Designing an antibody against a SinR-like protein

The target is a SinR-like protein from Enterobacterales, possibly one domain of it: MARYIITYDLVNRKDYGPLIERIKKYRKWAHPLESVWIVMTDDSATKIRDDLKNCLDNDDKVLVMKTTQGASWSGLNNNVSEWIKNNPAS

The starting binder is an antibody Fv: VH: EVQLVESGGGLVQPGGSLRLSCAASGFTISDYEIHWVRQAPGKGLEWVASIWYGGRLKYYADSVKGRFTISADTSKNTAYLQMNSLRAEDTAVYYCARKTIPAYVSTGDTRYYWGQGTLVTVSS VL: DIQMTQSPSSLSASVGDRVTITCRASQDIDDFLAWYQQKPGKAPKLLIYSATSLESGVPSRFSGSRSGTDFTLTISSLQPEDFATYYCQQTDNAFTSLTFGQGTKVEIK

Here is the predicted structure of the unmutated complex.
């Protein structure tokens, strides 16, 4: 499994529910910041992007990036901090 | 100790409005999913609405969409269900429920804390 | 949307009987299923979480099992206090709604 960061800008006030549901189907995820998620998956970054695009409009923006192990943070919820520690990049 | 206390139920005529409260203690309400679930007399449990991240995400059952509004006031550590255009079929005990784990991470522990419920009766 | 189909809707049984209640999810929900007991005028009481895990303080005569999207609650030897209504609930975080089975009323024969 690889670790990915997902971030997005959704244009106009719309229902984020379908996108959130799709991200949560990765089963291993954290939601550290409002528009930022971390997931663990065997899927490629391209497949993740394509799957998420099905929940997005043409004017929405999404970035998917595989991470290395190095991470640093401040001000995150303690459960997110523990999740990151317990789900290292391989 | 985690507690959820519902209030605001009562008798109301069809077309009327009520606001239910779910007062939370022992945790910060904006860190958790809060759900309203209702049970009509002699019937099963039916999900009504959910609020996530202190109000950033809200979800409604089709049966209440457009009539009910879920909200939260973090300064009072309380969630609300504003019920408008009430119908006889909205008669039920309304429970609030909180997942045991914060909404920010995936988890295998998906248990819920439940409040005691508050009765709403919609009758002429 | 996900549906939880619970059966039977009711059953009659005697003290000492083995009782089995089933719940089927319309989609894969992994082990994210809970079983509740509810008595009149009371909030639901958790019995089983994560499909097979017994909640603290719940008697060992209650057990849960899973085969794919099929879930089963078993009461190995029914006791007088077990006459109640039972509900399954999907608890999968991937869904934004909470979904319950229709309930099973267990009555004295």

Numbering runs sequentially along each chain. H: and L: mark the antibody's heavy and light chains, and unprefixed residues belong to the target. All structures and effects here come from computation, with no experimental measurement.

The site includes a helix bearing Glu21, Lys24 and Lys25, a strand from Lys28 to Ala30 flanked by Arg27 and His31, and another helix bearing Asn79, Val80 and Trp83. CDR-H3 lies against the strand and the latter helix, CDR-L3 faces the charged helix, and CDR-H2 reaches Lys24, His31 and Glu34. Each variant is compared with its parent, the best design so far.

Variant 1 changes H:Pro102 to Asn and H:Tyr104 to Thr in CDR-H3. Predicted affinity is lower. In the parent, the proline rests on Asn79, while the tyrosine packs against Asn77 and Val80 and forms a backbone hydrogen bond with His31. The variant has no reliable pose, so lost loop rigidity and lost packing are only possible explanations.

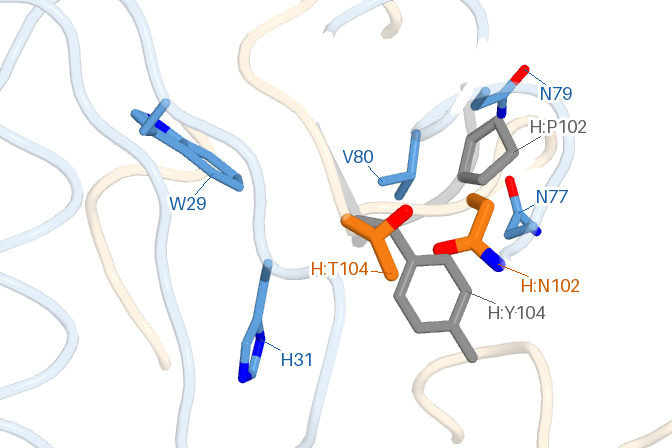
H:Pro102 to Asn and H:Tyr104 to Thr near His31, Asn77, Asn79 and Val80, with old side chains gray, new ones orange and target residues blue. Throughout, dashed lines are the polar contacts of just the one model drawn; a bond that most other predictions lack is treated as absent in the text.

Variant 2 combines H:Arg56 to His, H:Val105 to Leu and H:Ser106 to Tyr, and is predicted to bind more weakly. The arginine forms a salt bridge with Glu34, and the valine sits among Ala30, Asn79, Val80 and Trp83. The serine hydrogen-bonds to Trp83 and the backbone of Arg27 and Trp29. Larger residues may crowd the strand, though the new pose is too uncertain to tell.

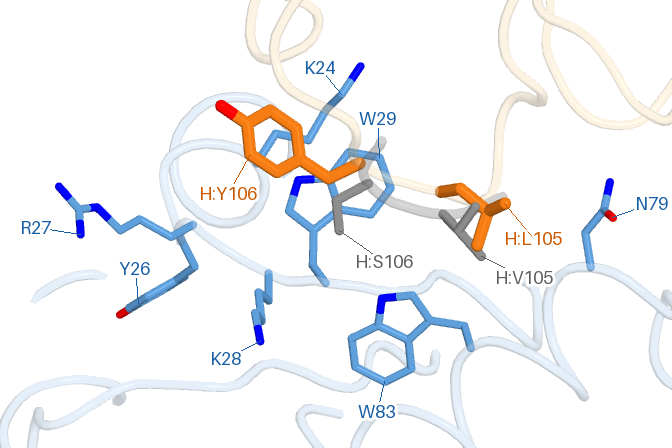
H:Val105 to Leu and H:Ser106 to Tyr near Arg27, Trp29, Asn79 and Trp83.

Variant 3 takes H:Val105 to Met, H:Ser106 to Met and L:Ala94 to Asp. The modelled interaction gets weaker. The alanine, in CDR-L3, lies against Lys24 and Lys25, where an acid seems reasonable, but the variant also gives up the serine hydroxyl and compact valine. Its contacts cannot be assigned with confidence.

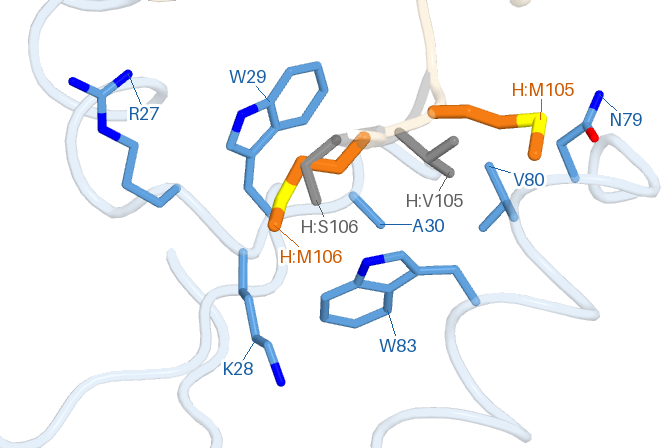
H:Val105 to Met and H:Ser106 to Met, overlaid on the parent's pose near Trp29, Ala30 and Trp83.

Variant 4, with H:Tyr53 to Ser and H:Val105 to Tyr, is inferior by the score. The original tyrosine, in CDR-H2, stacks against His31 and hydrogen-bonds to it. Serine may be too short for that role and tyrosine too large for the valine's pocket, but no dependable pose emerges. The starting design remains the parent.

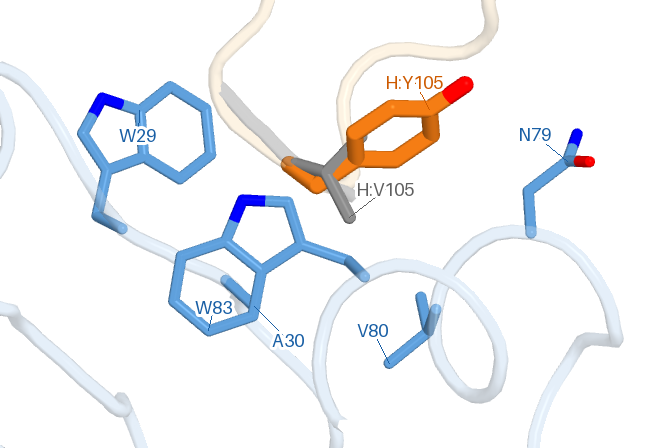
H:Val105 to Tyr beside Ala30, Asn79, Val80 and Trp83.

Variant 5 changes H:Tyr104 to Phe and L:Asn93 to Pro. Predicted affinity is higher, and this becomes the parent. Phenylalanine keeps the backbone bond to His31 and the packing on Asn77 and Val80, so the hydroxyl appears dispensable. Both light-chain residues only graze the target. Proline may stiffen CDR-L3, but the contacts do not explain the gain.

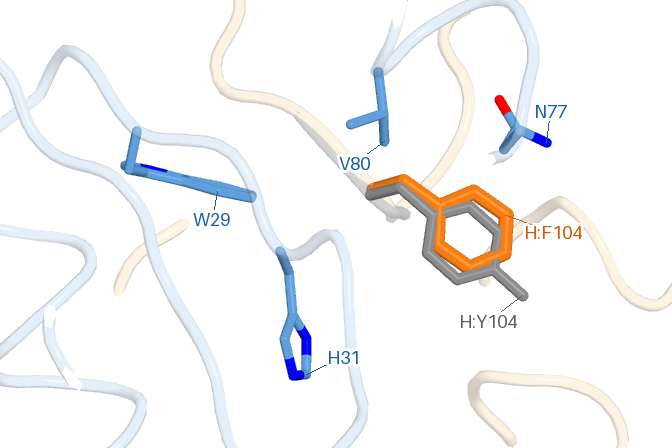
H:Tyr104 to Phe beside His31, Asn77 and Val80.

Variant 6 introduces H:Ala103 to Ile and L:Ser97 to Thr. It is predicted to bind more tightly and is carried forward. H:103 only brushes Trp29 before and after, and L:97 has no lasting target contact. Both new residues are beta-branched and might steady their loops, an indirect effect the contacts cannot confirm.

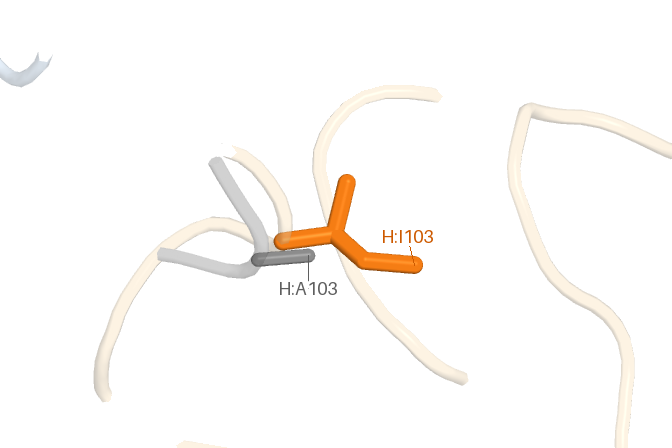
H:Ala103 to Ile, with no target residue close enough to draw.

Variant 7 pairs H:Leu57 to Lys with L:Asp28 to Leu, which is expected to hurt. The CDR-H2 leucine lightly touches Tyr16 and Ile20, a nonpolar contact that lysine loses. L:28 stays marginal to Lys25. The pose shifts, and although CDR-H3 gains backbone hydrogen bonds, H:Tyr53 leaves His31 and H:Glu33 loses its salt bridge with Lys24.

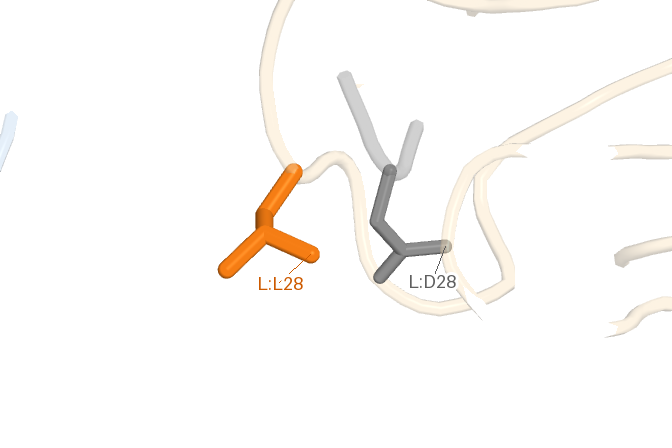
L:Asp28 to Leu, with no target residue within drawing range.

Variant 8 changes H:Val105 to Glu and L:Thr96 to Arg. Predicted affinity is much lower. The threonine holds Glu21 through side-chain and backbone hydrogen bonds. Arginine could in principle pair with that acid, but glutamate at H:105 would put a charge in a largely nonpolar pocket. With no trustworthy pose, that cost remains an inference.

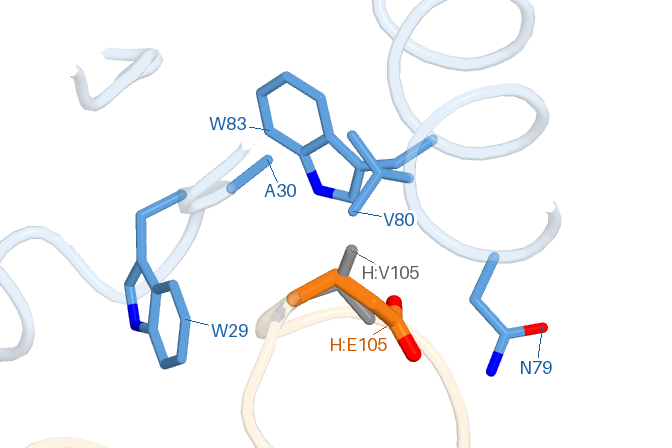
H:Val105 to Glu near Ala30, Val80 and Trp83.

Variant 9 makes H:Tyr53 to His, H:Ile103 to Val and H:Val105 to Ile. The modelled interaction gets far weaker. Histidine hardly reaches His31, losing the tyrosine's hydrogen bond and packing, and L:Thr96 loses its backbone bond to Glu21. H:103 and H:105 keep their neighbours, so these losses are the visible suspects, though a subtler misfit is possible.

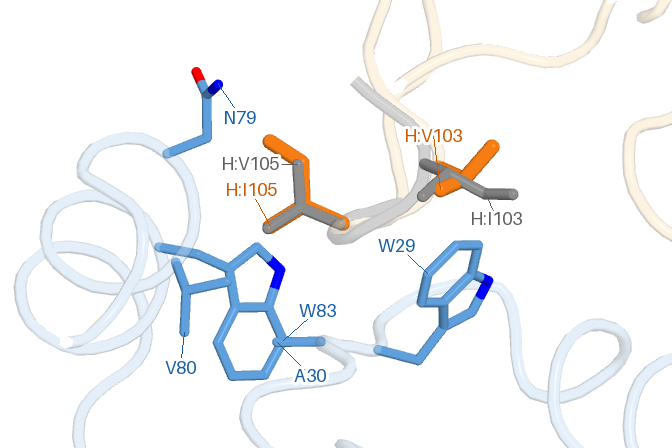
H:Ile103 to Val and H:Val105 to Ile, shown with Trp29, Ala30, Val80 and Trp83.

Variant 10 combines H:Glu33 to Asp, L:Phe32 to Tyr and L:Phe95 to Tyr. It is superior by the score and becomes the parent. L:Tyr95 packs against Lys25 and hydrogen-bonds to it, where phenylalanine made only glancing contact, and L:32 stays against Arg27. H:Tyr53 gains Ile20, and H:Tyr59 gains a bond to Asp15. These additions apparently outweigh the losses, which include the H:33 salt bridge with Lys24, the L:Asp30 bridge with Arg27 and the H:Ser106 bond to Trp83.

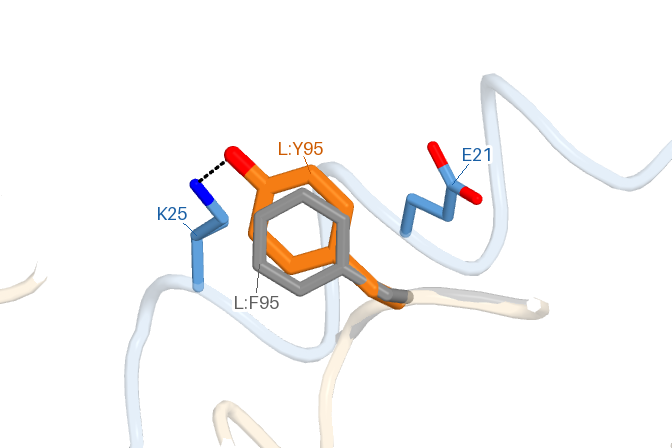
L:Phe95 to Tyr beside Glu21 and Lys25.

Variant 11 carries H:Val105 to Met, H:Ser106 to Trp and L:Tyr95 to Asp, and is predicted to bind much more weakly. Methionine loses Val80, while tryptophan loses Lys28 and the side-chain bond to the Trp29 backbone. Aspartate forms a salt bridge with Lys25 but sits close to Glu21, which probably repels it. L:Thr96 also loses its backbone bond to Glu21.

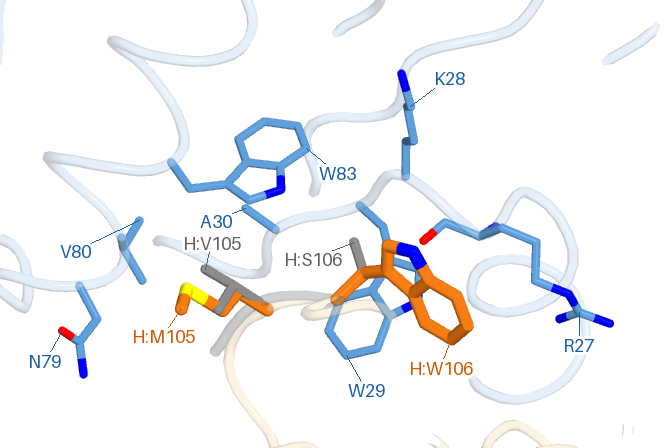
H:Val105 to Met and H:Ser106 to Trp near Arg27, Lys28, Trp29 and Val80.

Variant 12 changes H:Ser30 to Gly and H:Ile101 to Thr. Predicted affinity is far lower. H:30 makes no steady target contact in either form, but the isoleucine packs on Trp29, and the smaller, polar threonine does not. The pose moves, taking H:Trp52 off Ile20 and H:Tyr53 off Ile20 and His31. The isoleucine may help hold the binder in place.

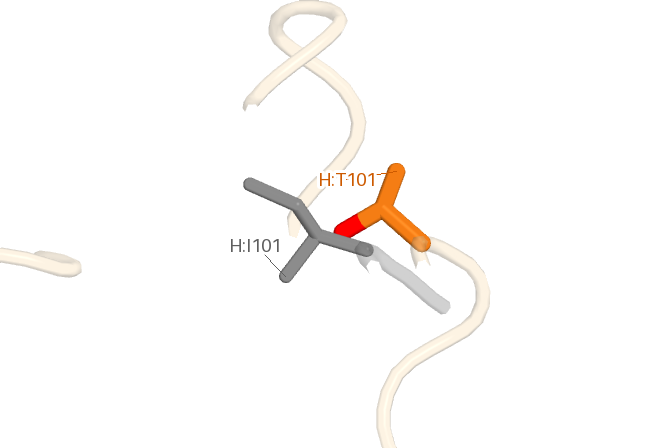
H:Ile101 to Thr, with the parent overlaid on the new pose and no target residue near enough to draw.

Variant 13, with H:Ile103 to Val and L:Tyr32 to Val, is expected to hurt considerably. H:103 stays peripheral, while valine in CDR-L1 loses the ring's packing on Arg27. Aromatic faces suit arginine's flat, charged group, so this is a plausible cause. The hydrogen bonds from H:Tyr59 to Asp15 and L:Tyr95 to Lys25 also disappear.

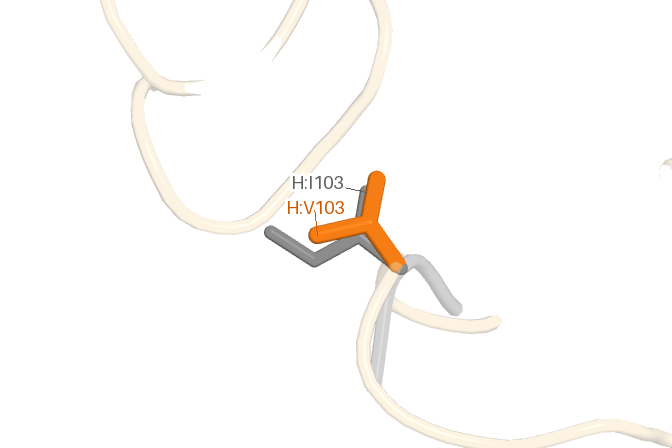
H:Ile103 to Val, with no target residue close enough to show.

Variant 14 takes H:Tyr59 to Val and L:Pro93 to Leu. The modelled interaction gets much weaker. Valine has neither the reach nor the hydroxyl to keep the tyrosine's packing and hydrogen bond at Asp15, and H:Trp52 loses Ile20. L:93 remains at the fringe, though removing proline could loosen its loop.

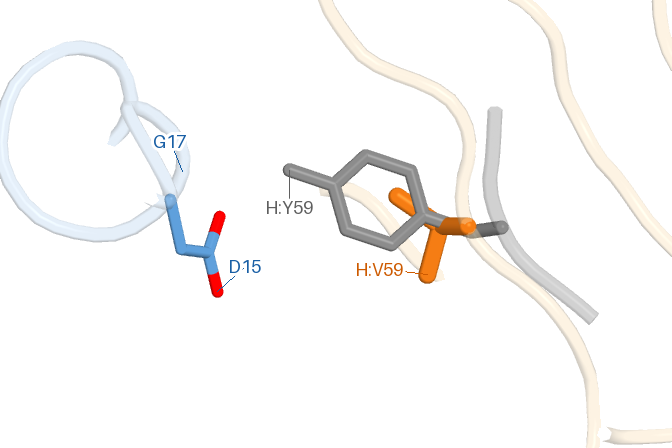
H:Tyr59 to Val near Asp15 and Gly17.

Variant 15 combines H:Phe104 to Ile, H:Ser106 to Gly and L:Ala94 to Ser. It is far inferior by the score. Isoleucine keeps the His31 backbone bond and adds packing, and the new serine bonds to Lys25. Glycine retains backbone pairing with Trp29 but has no hydroxyl to bind the backbone of Arg27 and Trp29. Links to Asp15, Arg27 and Lys25 from H:Tyr59, L:Asp92 and L:Tyr95 are also lost, apparently outweighing the gains.

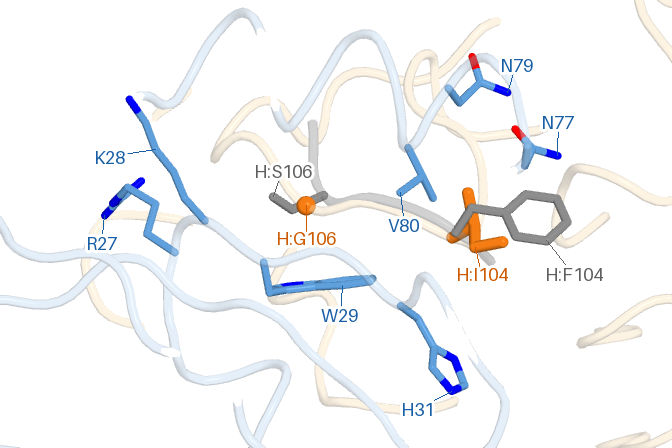
H:Phe104 to Ile and H:Ser106 to Gly near Arg27, Trp29, His31 and Asn77.

The best design is variant 10, which retains the mutations of variants 5 and 6. Its modelled interface is confident, and its predicted affinity is far higher than at the start.

Its sequence is: VH: EVQLVESGGGLVQPGGSLRLSCAASGFTISDYDIHWVRQAPGKGLEWVASIWYGGRLKYYADSVKGRFTISADTSKNTAYLQMNSLRAEDTAVYYCARKTIPIFVSTGDTRYYWGQGTLVTVSS VL: DIQMTQSPSSLSASVGDRVTITCRASQDIDDYLAWYQQKPGKAPKLLIYSATSLESGVPSRFSGSRSGTDFTLTISSLQPEDFATYYCQQTDPAYTTLTFGQGTKVEIK

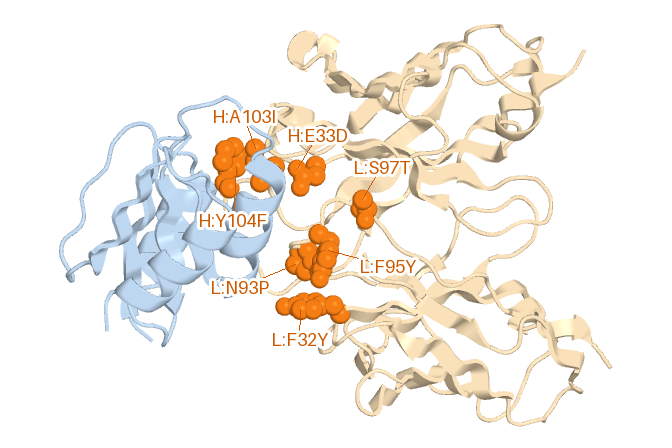
The final complex, with the target pale blue, the binder pale orange and side chains that differ from the start as orange spheres.

Because mutations always come in groups, lessons about single positions are inferences. The predictions favor a CDR-H3 that pairs its backbone with Trp29 and His31. They favor a small hydroxyl at H:106, compact nonpolar valine at H:105 against Ala30, Val80 and Trp83, phenylalanine at H:104, and isoleucine at H:101 and H:103.

Around this core, the favored designs place H:Trp52 against Ile20 and Lys24, and tyrosines at H:53, H:59, L:32 and L:95 against His31, Asp15, Arg27 and Lys25, respectively. They keep L:Thr96 bonded to Glu21, the acidic L:Asp92 by Lys25 and Arg27, and proline at L:93. The predictions argue against enlarging or charging H:105, replacing H:Ser106, shortening the contact tyrosines, or placing an acid beside Glu21.